# Nanobody variants against an ACB domain

The target is a eukaryotic protein containing an ACB (acyl-CoA-binding) domain. The site in question spans two helical stretches and the loops beside them, where hydrophobic side chains lie among several lysines.

Target sequence: MSAQSESFQKAVEDSKKLTSKPGPTELLELYALYKVGTGEDFSKATAPGMFDMKGKAKYNAWKKVAEEDKLTPEAAQAKYVELVEKLKGTYGYDANKVPETVGA

Starting nanobody: EVQLVESGGGVVQPGGSLRLSCAASGFSIDDYVLYWYRQAAGIERELIAAIDLFNLTAFVDSVKGRFTISRDNSENTMYLQMNSLRAEDTGLYYCARDAKGFYNLEPNKELIWGQGTLVTVSS

Here is the predicted structure of the unmutated complex.
């Protein structure tokens, strides 16, 4: 088993099957928790370009979870699972939806 | 209908100041990245400033320290404060919005444009 829990792996799959899209803050939180939860090292992150405003938002969200909140991968995985369950309630969930896969 | 309407352009002497407004309708500015572009005669439009929904800003080097960008969500309006104006700042100033917003976090190169407001800096 990799360092990822079964519940985290399921939450990652479920997050791609929401029937409405979450807002920007929620998407950034999912992104940041995923990066830390999968063990990616923020000290090696590439700073985004000057006008890459979405890239800056992603970088800043990751930095907050990694360096300010100082979450371990395990804690980030647990928070990711919790967030996805909330989002399924707020935005709807369809187990049969074809996942939106790319670039996050 | 989504619209962006610029105003506040005019004629000003070098060293002077202007404040441009970009009034938005048909959408909430607090869900989008907003941009200012300018276009001098015979040149492609130049991206000069951006502000995101978290008020993070970016500027091209030629305007850094002289221009500031802000947004007022209650008036659904973005502003560009231009100080210490120079002759090379002359041009048509456009505001623009990401067409798709922040919903997938991927770069979005499509923009929705305003009509522009003319700024002339001359002695």
């Amino acid at each position: 088993m990799s360092a990822q829990s079964e519940s985290f792996q399921k939450a990652v799959e479920d997050s791609k099957k929401l029937t409405s899209k979450p807002g920007p803050t929620e998407l950034l939180e999912l992104y940041a928790l995923y990066k830390v939860g999968t063990g990616e090292d923020f000290s090696k992150a590439t700073a985004p370009g000057m006008f890459d405003m979405k890239g800056k938002a992603k970088y800043n969200a990751w930095k907050k979870v990694a360096e300010e909140d100082k979450l371990t991968p395990e804690a980030a995985q647990a928070k990711y699972v919790e967030l996805v369950e909330k989002l399924k309630g707020t935005y709807g969930y369809d187990a049969n939806k074809v996942p939106e896969t790319v670039g996050a | 209908e989504v619209q962006l309407v610029e105003s506040g352009g005019g004629v000003v002497q070098p060293g002077g100041s202007l404040r441009l407004s970009c009034a938005a309708s048909g959408f909430s500015i607090d869900d989008y990245v907003l941009y200012w572009y300018r276009q001098a005669a015979g040149i492609e439009r130049e991206l000069i400033a951006a502000i995101d929904l978290f008020n993070l800003t970016a500027f091209v080097d030629s305007v850094k320290g002289r221009f500031t960008i802000s947004r007022d969500n209650s008036e659904n309006t973005m502003y560009l404060q231009m100080n210490s104006l120079r002759a090379e700042d002359t041009g048509l100033y456009y505001c623009a919005r990401d067409a798709k917003g922040f919903y997938n976090l991927e770069p979005n190169k499509e923009l929705i444009w305003g009509q522009g407001t003319l700024v002339t800096v001359s002695s």

Residues are numbered sequentially along each chain, not by an antibody scheme. One side of the target's site runs from Lys21 to Tyr31, the other from Met50 to Lys58, and the nanobody meets them mostly with its CDR2 and CDR3 loops. All structures and outcomes here come from computation, not from experiment. Every substitution is in the nanobody, and each mutant is built on and compared with the working design, the best one so far.

Mutant 1. Isoleucine goes in place of Leu53 and tyrosine in place of Phe59 in CDR2, with proline in place of Gly101 in CDR3. Leu53 rests on target Pro24, Phe59 grazes target Met50 and Phe51, and the Gly101 backbone hydrogen-bonds to target Lys54. The predicted binding outlook is positive, and this becomes the working design. The new residues keep the same contacts. Proline may stiffen CDR3 in a useful shape, but no single substitution can be credited.

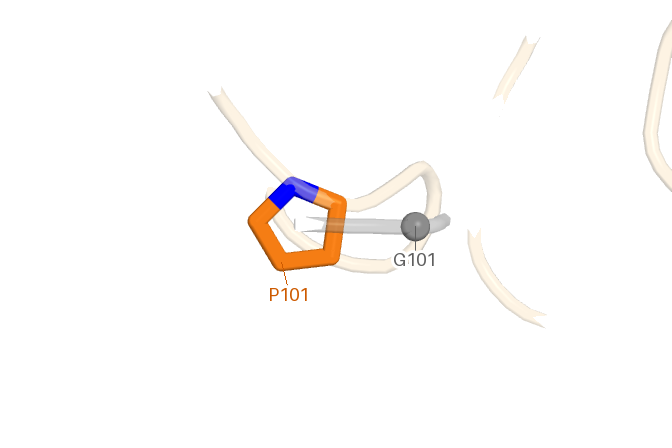
Proline in place of Gly101, with the old residue gray and the new one orange; target residues, blue in other close-ups, are too distant to be drawn. Only one of the repeated predictions is pictured each time, with dashes for its possible hydrogen bonds; some don't hold up in repeat predictions, and the text doesn't count them.

Mutant 2. This has tyrosine in place of Val33 in CDR1, plus aspartate in place of Pro101 and glutamate in place of Asn104 in CDR3. Val33 touches target Met53, while the other two bond through their backbones to target Lys54. Predicted binding drops sharply. No reliable bound arrangement emerges, so the cause is uncertain, though a tyrosine ring may be too large for valine's space.

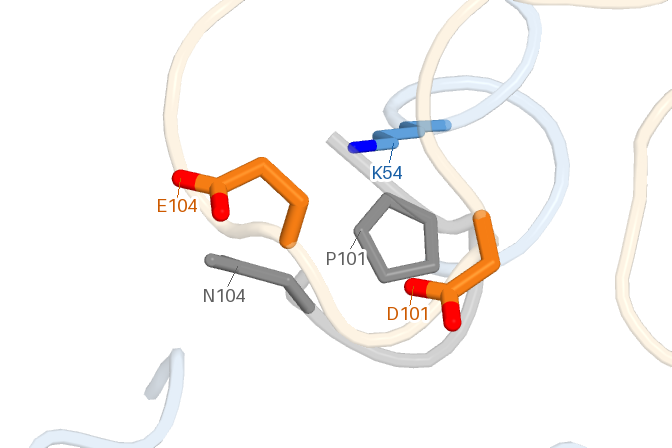
Glutamate in place of Asn104 and aspartate in place of Pro101, with target Lys54.

Mutant 3. Tyrosine goes in place of Leu105, a CDR3 residue that lies against target Leu27, Leu28 and Lys58. With this change, the nanobody is expected to bind worse. Tyrosine keeps the packing and backbone hydrogen bond at Lys58 but leaves both leucines. Binder Phe102 also loses target Pro24, and binder Glu106 its bond to target Lys54. The flat ring probably fits this patch poorly and displaces the loop.

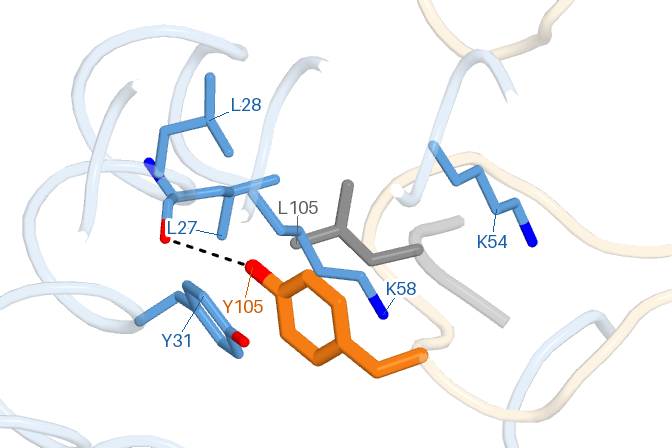
Tyrosine in place of Leu105, with target Leu27, Leu28, Tyr31, Lys54 and Lys58.

Mutant 4. Aspartate goes in place of Asn104, whose backbone hydrogen-bonds to target Lys54. The computed outlook is neutral, and the working design keeps asparagine. The bond survives, as is reasonable for one made by the main chain. Adding a negative charge near the lysine brings no evident benefit.

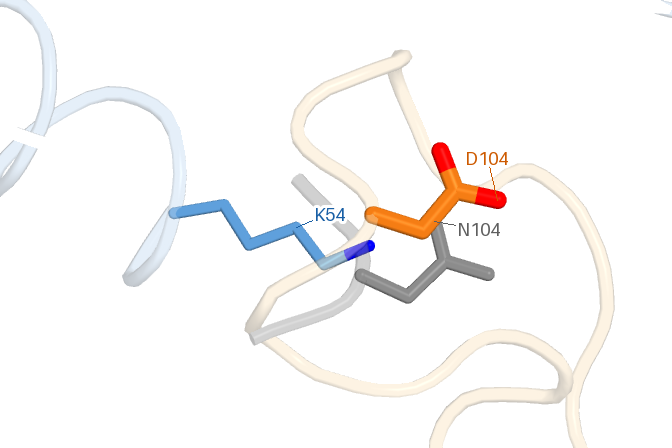
Aspartate in place of Asn104, with target Lys54.

Mutant 5. Aspartate goes in place of Glu106, another CDR3 residue with a backbone bond to target Lys54. Modelled binding stays about level, and the substitution is not kept. The shorter acid preserves both charge and bond, which may be why it matters little, although binder Leu56 loses touch with target Met53.

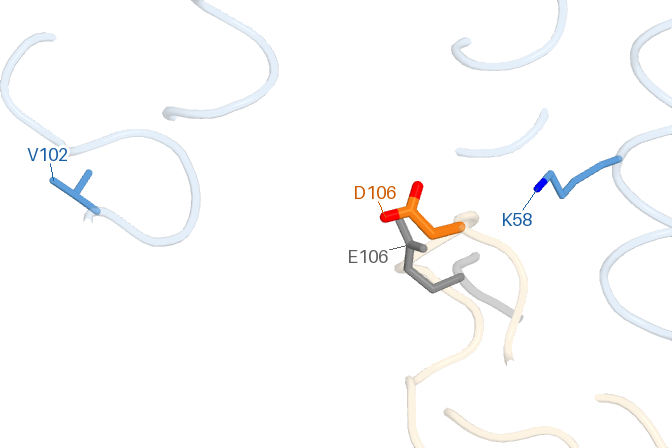
Aspartate in place of Glu106, with target Lys58 and Val102.

Mutant 6. Phenylalanine goes in place of Ala58, whose methyl group in CDR2 sits against target Met50 and Phe51. If this substitution is made, the nanobody is predicted to bind far worse. It can no longer be placed on the target with confidence. A hydrophobic neighbourhood does not always have room for a larger hydrophobic group, and alanine probably fills this space already.

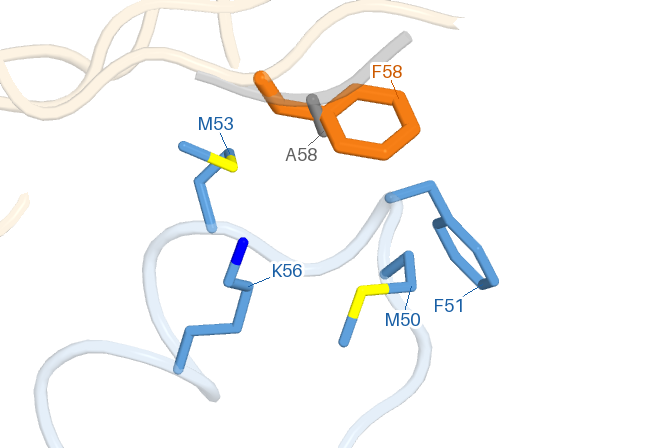
Phenylalanine in place of Ala58, with target Met50, Phe51, Met53 and Lys56.

Mutant 7. This combines leucine in place of Ala58, leucine in place of Tyr59 and aspartate in place of Phe102. Ala58 meets target Met50 and Phe51, which Tyr59 only brushes, and Phe102 in CDR3 covers target Pro24, Lys54 and Ala57. The predicted outlook is strongly negative. There is no dependable structure to inspect, but crowding at binder position 58 and putting a charge where an aromatic ring was packed are both plausible causes.

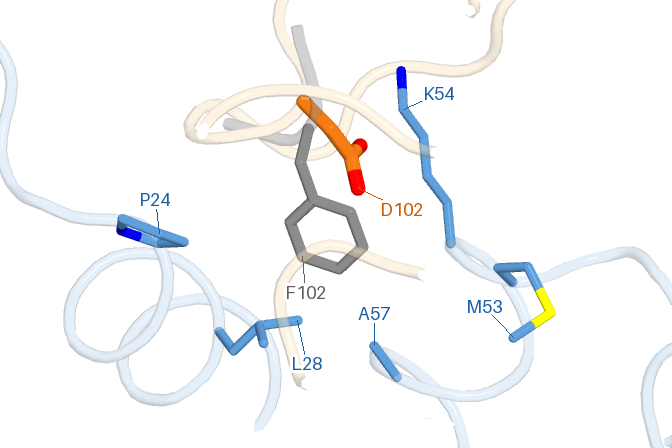
Aspartate in place of Phe102, overlaid on the working design's pose, with target Pro24, Leu28, Met53, Lys54 and Ala57.

Mutant 8. Arginine goes in place of Tyr103, which leans on target Lys21 from CDR3. Predicted binding rises, and arginine joins the working design. It lies against the same lysine, so the contacts do not explain the gain. A flexible chain with a hydrogen-bonding tip may suit this target loop better than a rigid ring, despite the positive charge nearby.

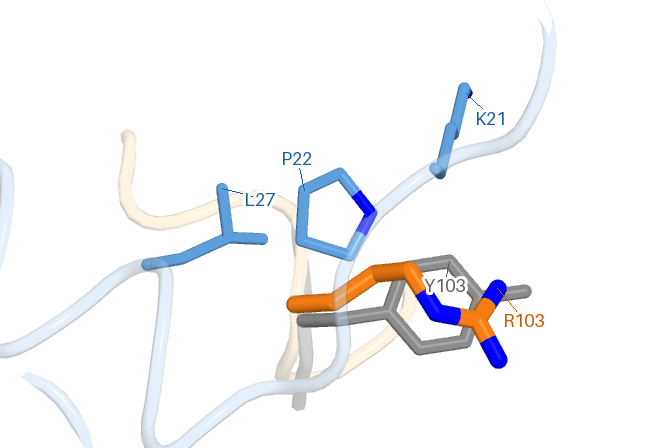
Arginine in place of Tyr103, with target Lys21, Pro22 and Leu27.

Mutant 9. Tryptophan goes in place of Tyr35 in CDR1, with glycine in place of Asp98 and threonine in place of Pro101 in CDR3. Tyr35 skims target Phe51, and Asp98 skims target Lys54, to which the Pro101 backbone bonds. So altered, the nanobody is expected to bind much worse. Tryptophan settles against Phe51, but the glycine and threonine make no lasting contact. Binder Asn104 loses its bond to Lys54, binder Leu105 leaves target Leu27, and binder Ala58 trades target Met50 for Met53. A loosened CDR3 could account for much of this.

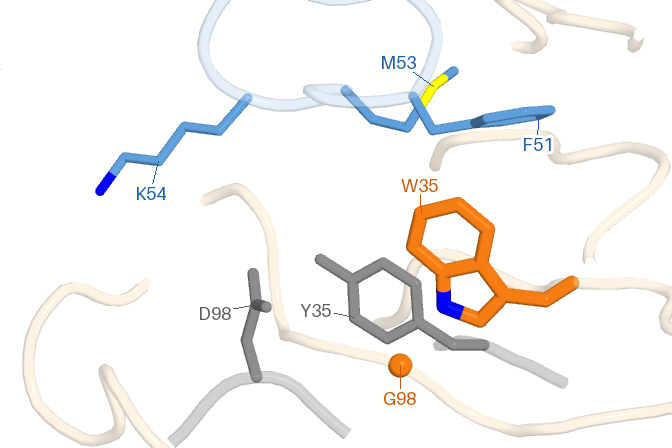
Tryptophan in place of Tyr35 and glycine in place of Asp98, with target Phe51, Met53 and Lys54.

Mutant 10. This has methionine in place of Asp52 in CDR2, arginine in place of Asp98 and valine in place of Arg103. The old residues touch target Met53, Lys54 (faintly) and Lys21, respectively. The computed outlook is negative. Methionine reaches target Met53 and Ala57, valine bonds through its backbone to Lys21 and meets target Pro24 and Leu27, and the new arginine finds no steady partner. A backbone bond to Lys54 passes from binder Pro101 to Phe102, while binder Phe102 and Leu105 lose Ala57 and Leu27, respectively. The new contacts seem to come at the expense of CDR3's fit.

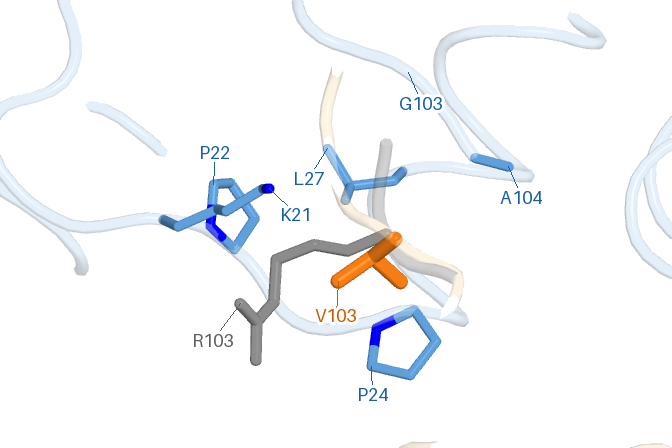
Valine in place of Arg103, with target Lys21, Pro22, Pro24 and Leu27.

Mutant 11. Glutamate goes in place of Leu56 in CDR2, leucine in place of Ala58 and aspartate in place of Arg103. On the target, Leu56 contacts Met53 and Lys56, Ala58 contacts Met50 and Phe51, and Arg103 contacts Lys21. Modelled binding falls steeply. Glutamate hardly reaches Met53, leucine exchanges Met50 for Met53, and binder Ala50 loses Phe51. Aspartate forms a salt bridge with Lys21 and touches target Leu27, but that apparently cannot make up for the disturbed CDR2 packing and the loss of arginine.

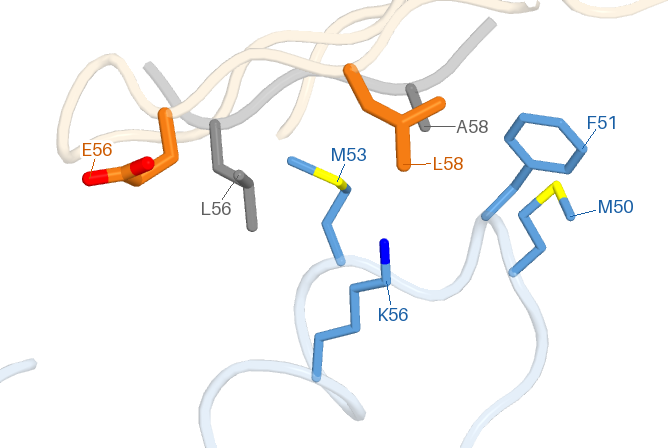
Leucine in place of Ala58 and glutamate in place of Leu56, with target Met50, Phe51, Met53 and Lys56.

Mutant 12. Valine goes in place of Leu105, which spans target Leu27, Leu28 and Lys58. With this substitution, the nanobody is predicted to bind far worse. Its position on the target becomes uncertain. Valine is hydrophobic too, but it is shorter and branches closer to the backbone. Taken with the tyrosine in mutant 3, this suggests that leucine's particular reach and shape matter.

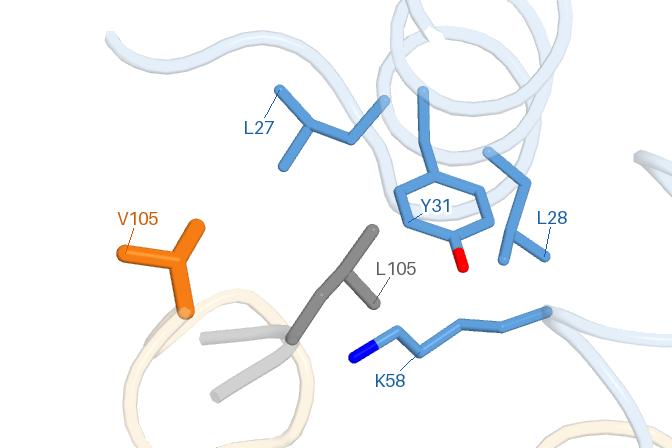
Valine in place of Leu105, overlaid on the working design's pose, with target Leu27, Leu28, Tyr31 and Lys58.

Mutant 13. This combines isoleucine in place of Tyr59, glutamine in place of Arg103 and histidine in place of Leu105. On the target, Tyr59 grazes Met50 and Phe51, Arg103 meets Lys21, and Leu105 covers Leu27, Leu28 and Lys58. The predicted outlook is very unfavorable. No trustworthy complex results. Polar histidine is a natural suspect given the other substitutions of Leu105, but its effect is not isolated.

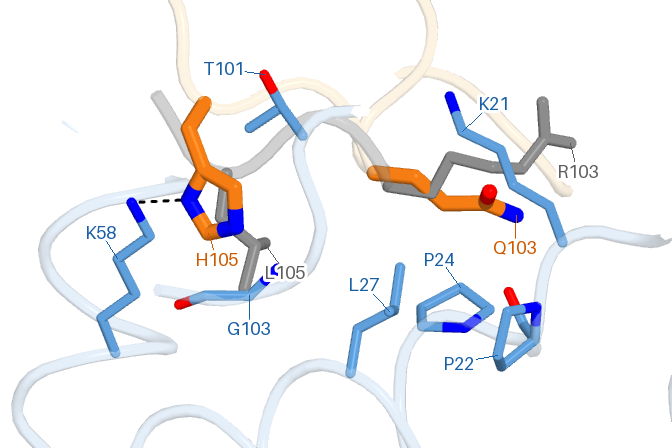
Histidine in place of Leu105 and glutamine in place of Arg103, with target Lys21, Pro24, Leu27 and Lys58.

Mutant 14. Isoleucine goes in place of Leu56, which rests against target Met53 and Lys56. Computed binding rises, and the substitution is carried forward. Isoleucine keeps only the Met53 contact, so the gain does not come from touching more residues. Its branch near the backbone may steady CDR2 or fit the methionine more neatly.

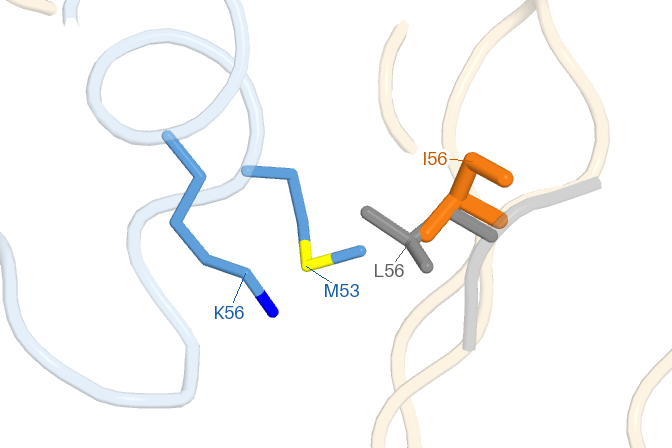
Isoleucine in place of Leu56, with target Met53 and Lys56.

Mutant 15. Valine goes in place of Ile53, which sits on target Pro24. If this change is made, the nanobody is expected to bind better, and it becomes the working design. Valine still meets Pro24, and binder Arg103 picks up packing against target Lys21, a contact also seen in some earlier models. Trimming one carbon may let the neighbouring loops settle closer.

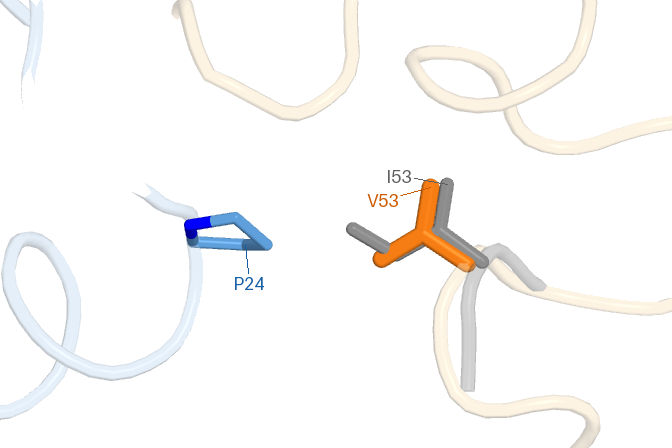
Valine in place of Ile53, with target Pro24.

Mutant 16. Methionine goes in place of Ala50, a CDR2 residue tucked against target Phe51 and Met53. The modelled outlook is strongly negative. Methionine touches the same pair, but binder Ile56 and Ala58 both lose Met53, and binder Phe102 loses target Leu28. The longer side chain probably acts as a wedge that holds its neighbours off the surface.

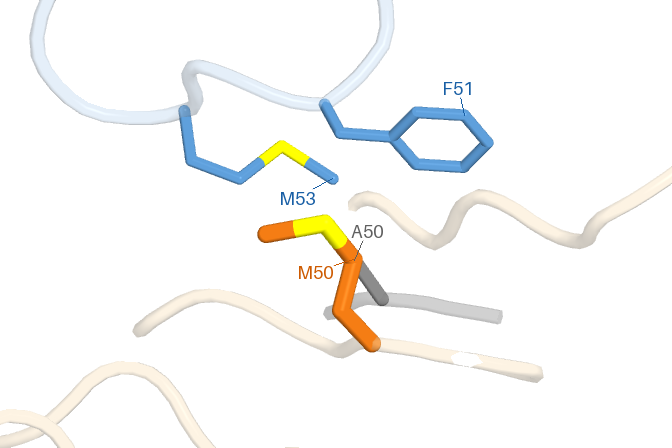
Methionine in place of Ala50, with target Phe51 and Met53.

Mutant 17. CDR2 receives asparagine in place of Asp52, leucine in place of Phe54 and leucine in place of Ile56. Asp52 and Ile56 touch target Met53, while Phe54 lies across target Pro24, Thr25 and Leu28. Predicted binding drops a long way. Asparagine adds a hydrogen bond to the Met53 backbone, but both leucines make only glancing contact, and binder Leu105 loses target Tyr31. Removing the broad ring probably hurts, as may undoing mutant 14.

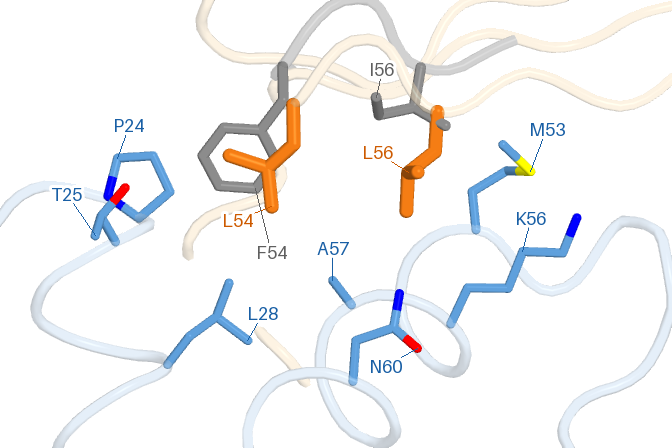
Leucine in place of both Phe54 and Ile56, with target Pro24, Thr25, Leu28, Met53, Lys56 and Ala57.

Mutant 18. Serine goes in place of Asp30 and isoleucine in place of Val33 in CDR1, with isoleucine in place of Arg103. Asp30 has no steady partner, and Val33 touches target Met53. Arg103 now lies along target Lys21, Gly23, Pro24 and Leu27 and hydrogen-bonds with Lys21. This nanobody is expected to bind much worse. Serine stays out of contact, binder Ile33 adds target Lys54, and binder Ile56 loses Met53. Binder Ile103 keeps most of the packing but none of the hydrogen bonding, a likely part of the cost.

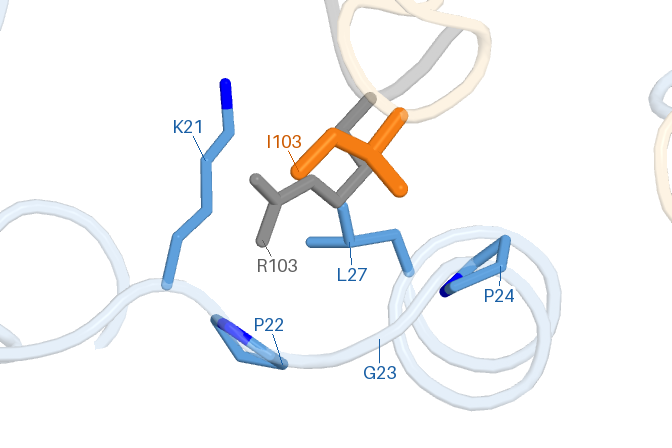
Isoleucine in place of Arg103, with target Lys21, Gly23, Pro24 and Leu27.

Mutant 19. Tyrosine goes in place of Arg103, which stretches from target Lys21 to Leu27 and hydrogen-bonds to the lysine's backbone. The computed outlook is strongly negative. Tyrosine retains only packing against Lys21, and binder Leu105 loses Leu27. The penalty exceeds the gain from the opposite swap in mutant 8, perhaps because arginine is more fully engaged in this working design.

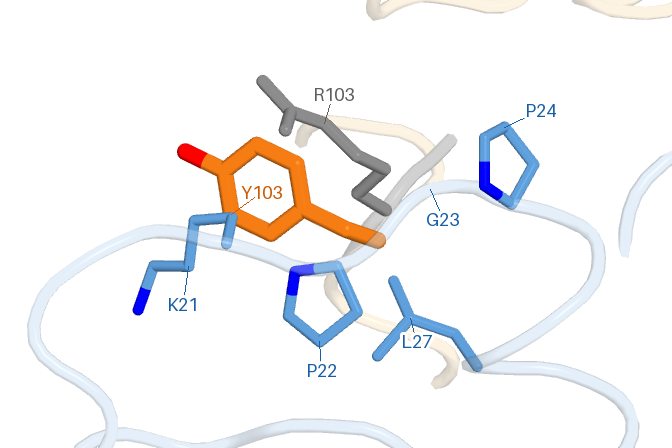
Tyrosine in place of Arg103, with target Lys21, Pro22, Gly23, Pro24 and Leu27.

The best design overall is mutant 15, which has a confidently modelled interface and is predicted to bind far better than the start. It carries valine in place of Leu53, isoleucine in place of Leu56, tyrosine in place of Phe59, proline in place of Gly101 and arginine in place of Tyr103.

Final nanobody: EVQLVESGGGVVQPGGSLRLSCAASGFSIDDYVLYWYRQAAGIERELIAAIDVFNITAYVDSVKGRFTISRDNSENTMYLQMNSLRAEDTGLYYCARDAKPFRNLEPNKELIWGQGTLVTVSS

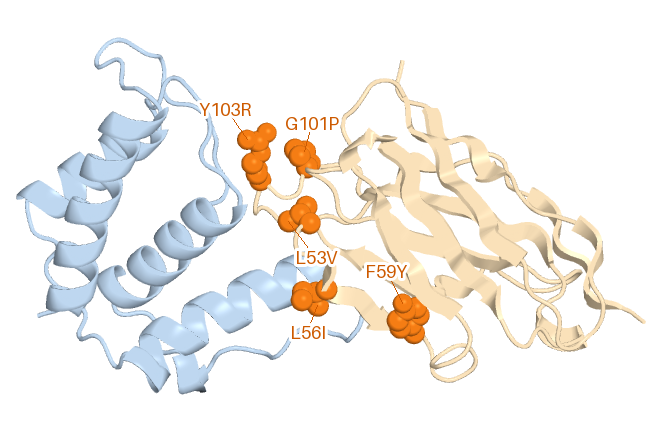
The whole final complex, with the target pale blue, the nanobody pale orange and the side chains that differ from the start as orange spheres.

Against this target, the predictions favor a compact, mostly hydrophobic surface facing its Met50, Phe51 and Met53. The binder supplies this with small Ala50 and Ala58, surrounded by Val33, Asp52, Ile56 and the framework residues Leu47 and Val60. Over target Pro24 and Leu28, the favored design pairs a short valine at binder position 53 with the aromatic rings of Phe54 and Phe102, though those rings are changed only alongside other residues.

In CDR3, the predictions favor leucine at 105, against target Leu27, Leu28, Tyr31 and Lys58, and arginine at 103, which both packs along the target's Lys21 loop and hydrogen-bonds to it. The backbones of binder Pro101, Asn104 and Glu106 hold target Lys54, so loop shape seems to be what counts there, and aspartate is tolerated at either 104 or 106.

The predictions argue against extra bulk at binder positions 50 and 58, a ring or a shorter branch at 105, and combinations likely to loosen CDR3. They also give no reason to add acidic residues merely because the site is rich in lysines. A new salt bridge or hydrogen bond appears to be worth little here when the packing around the site suffers.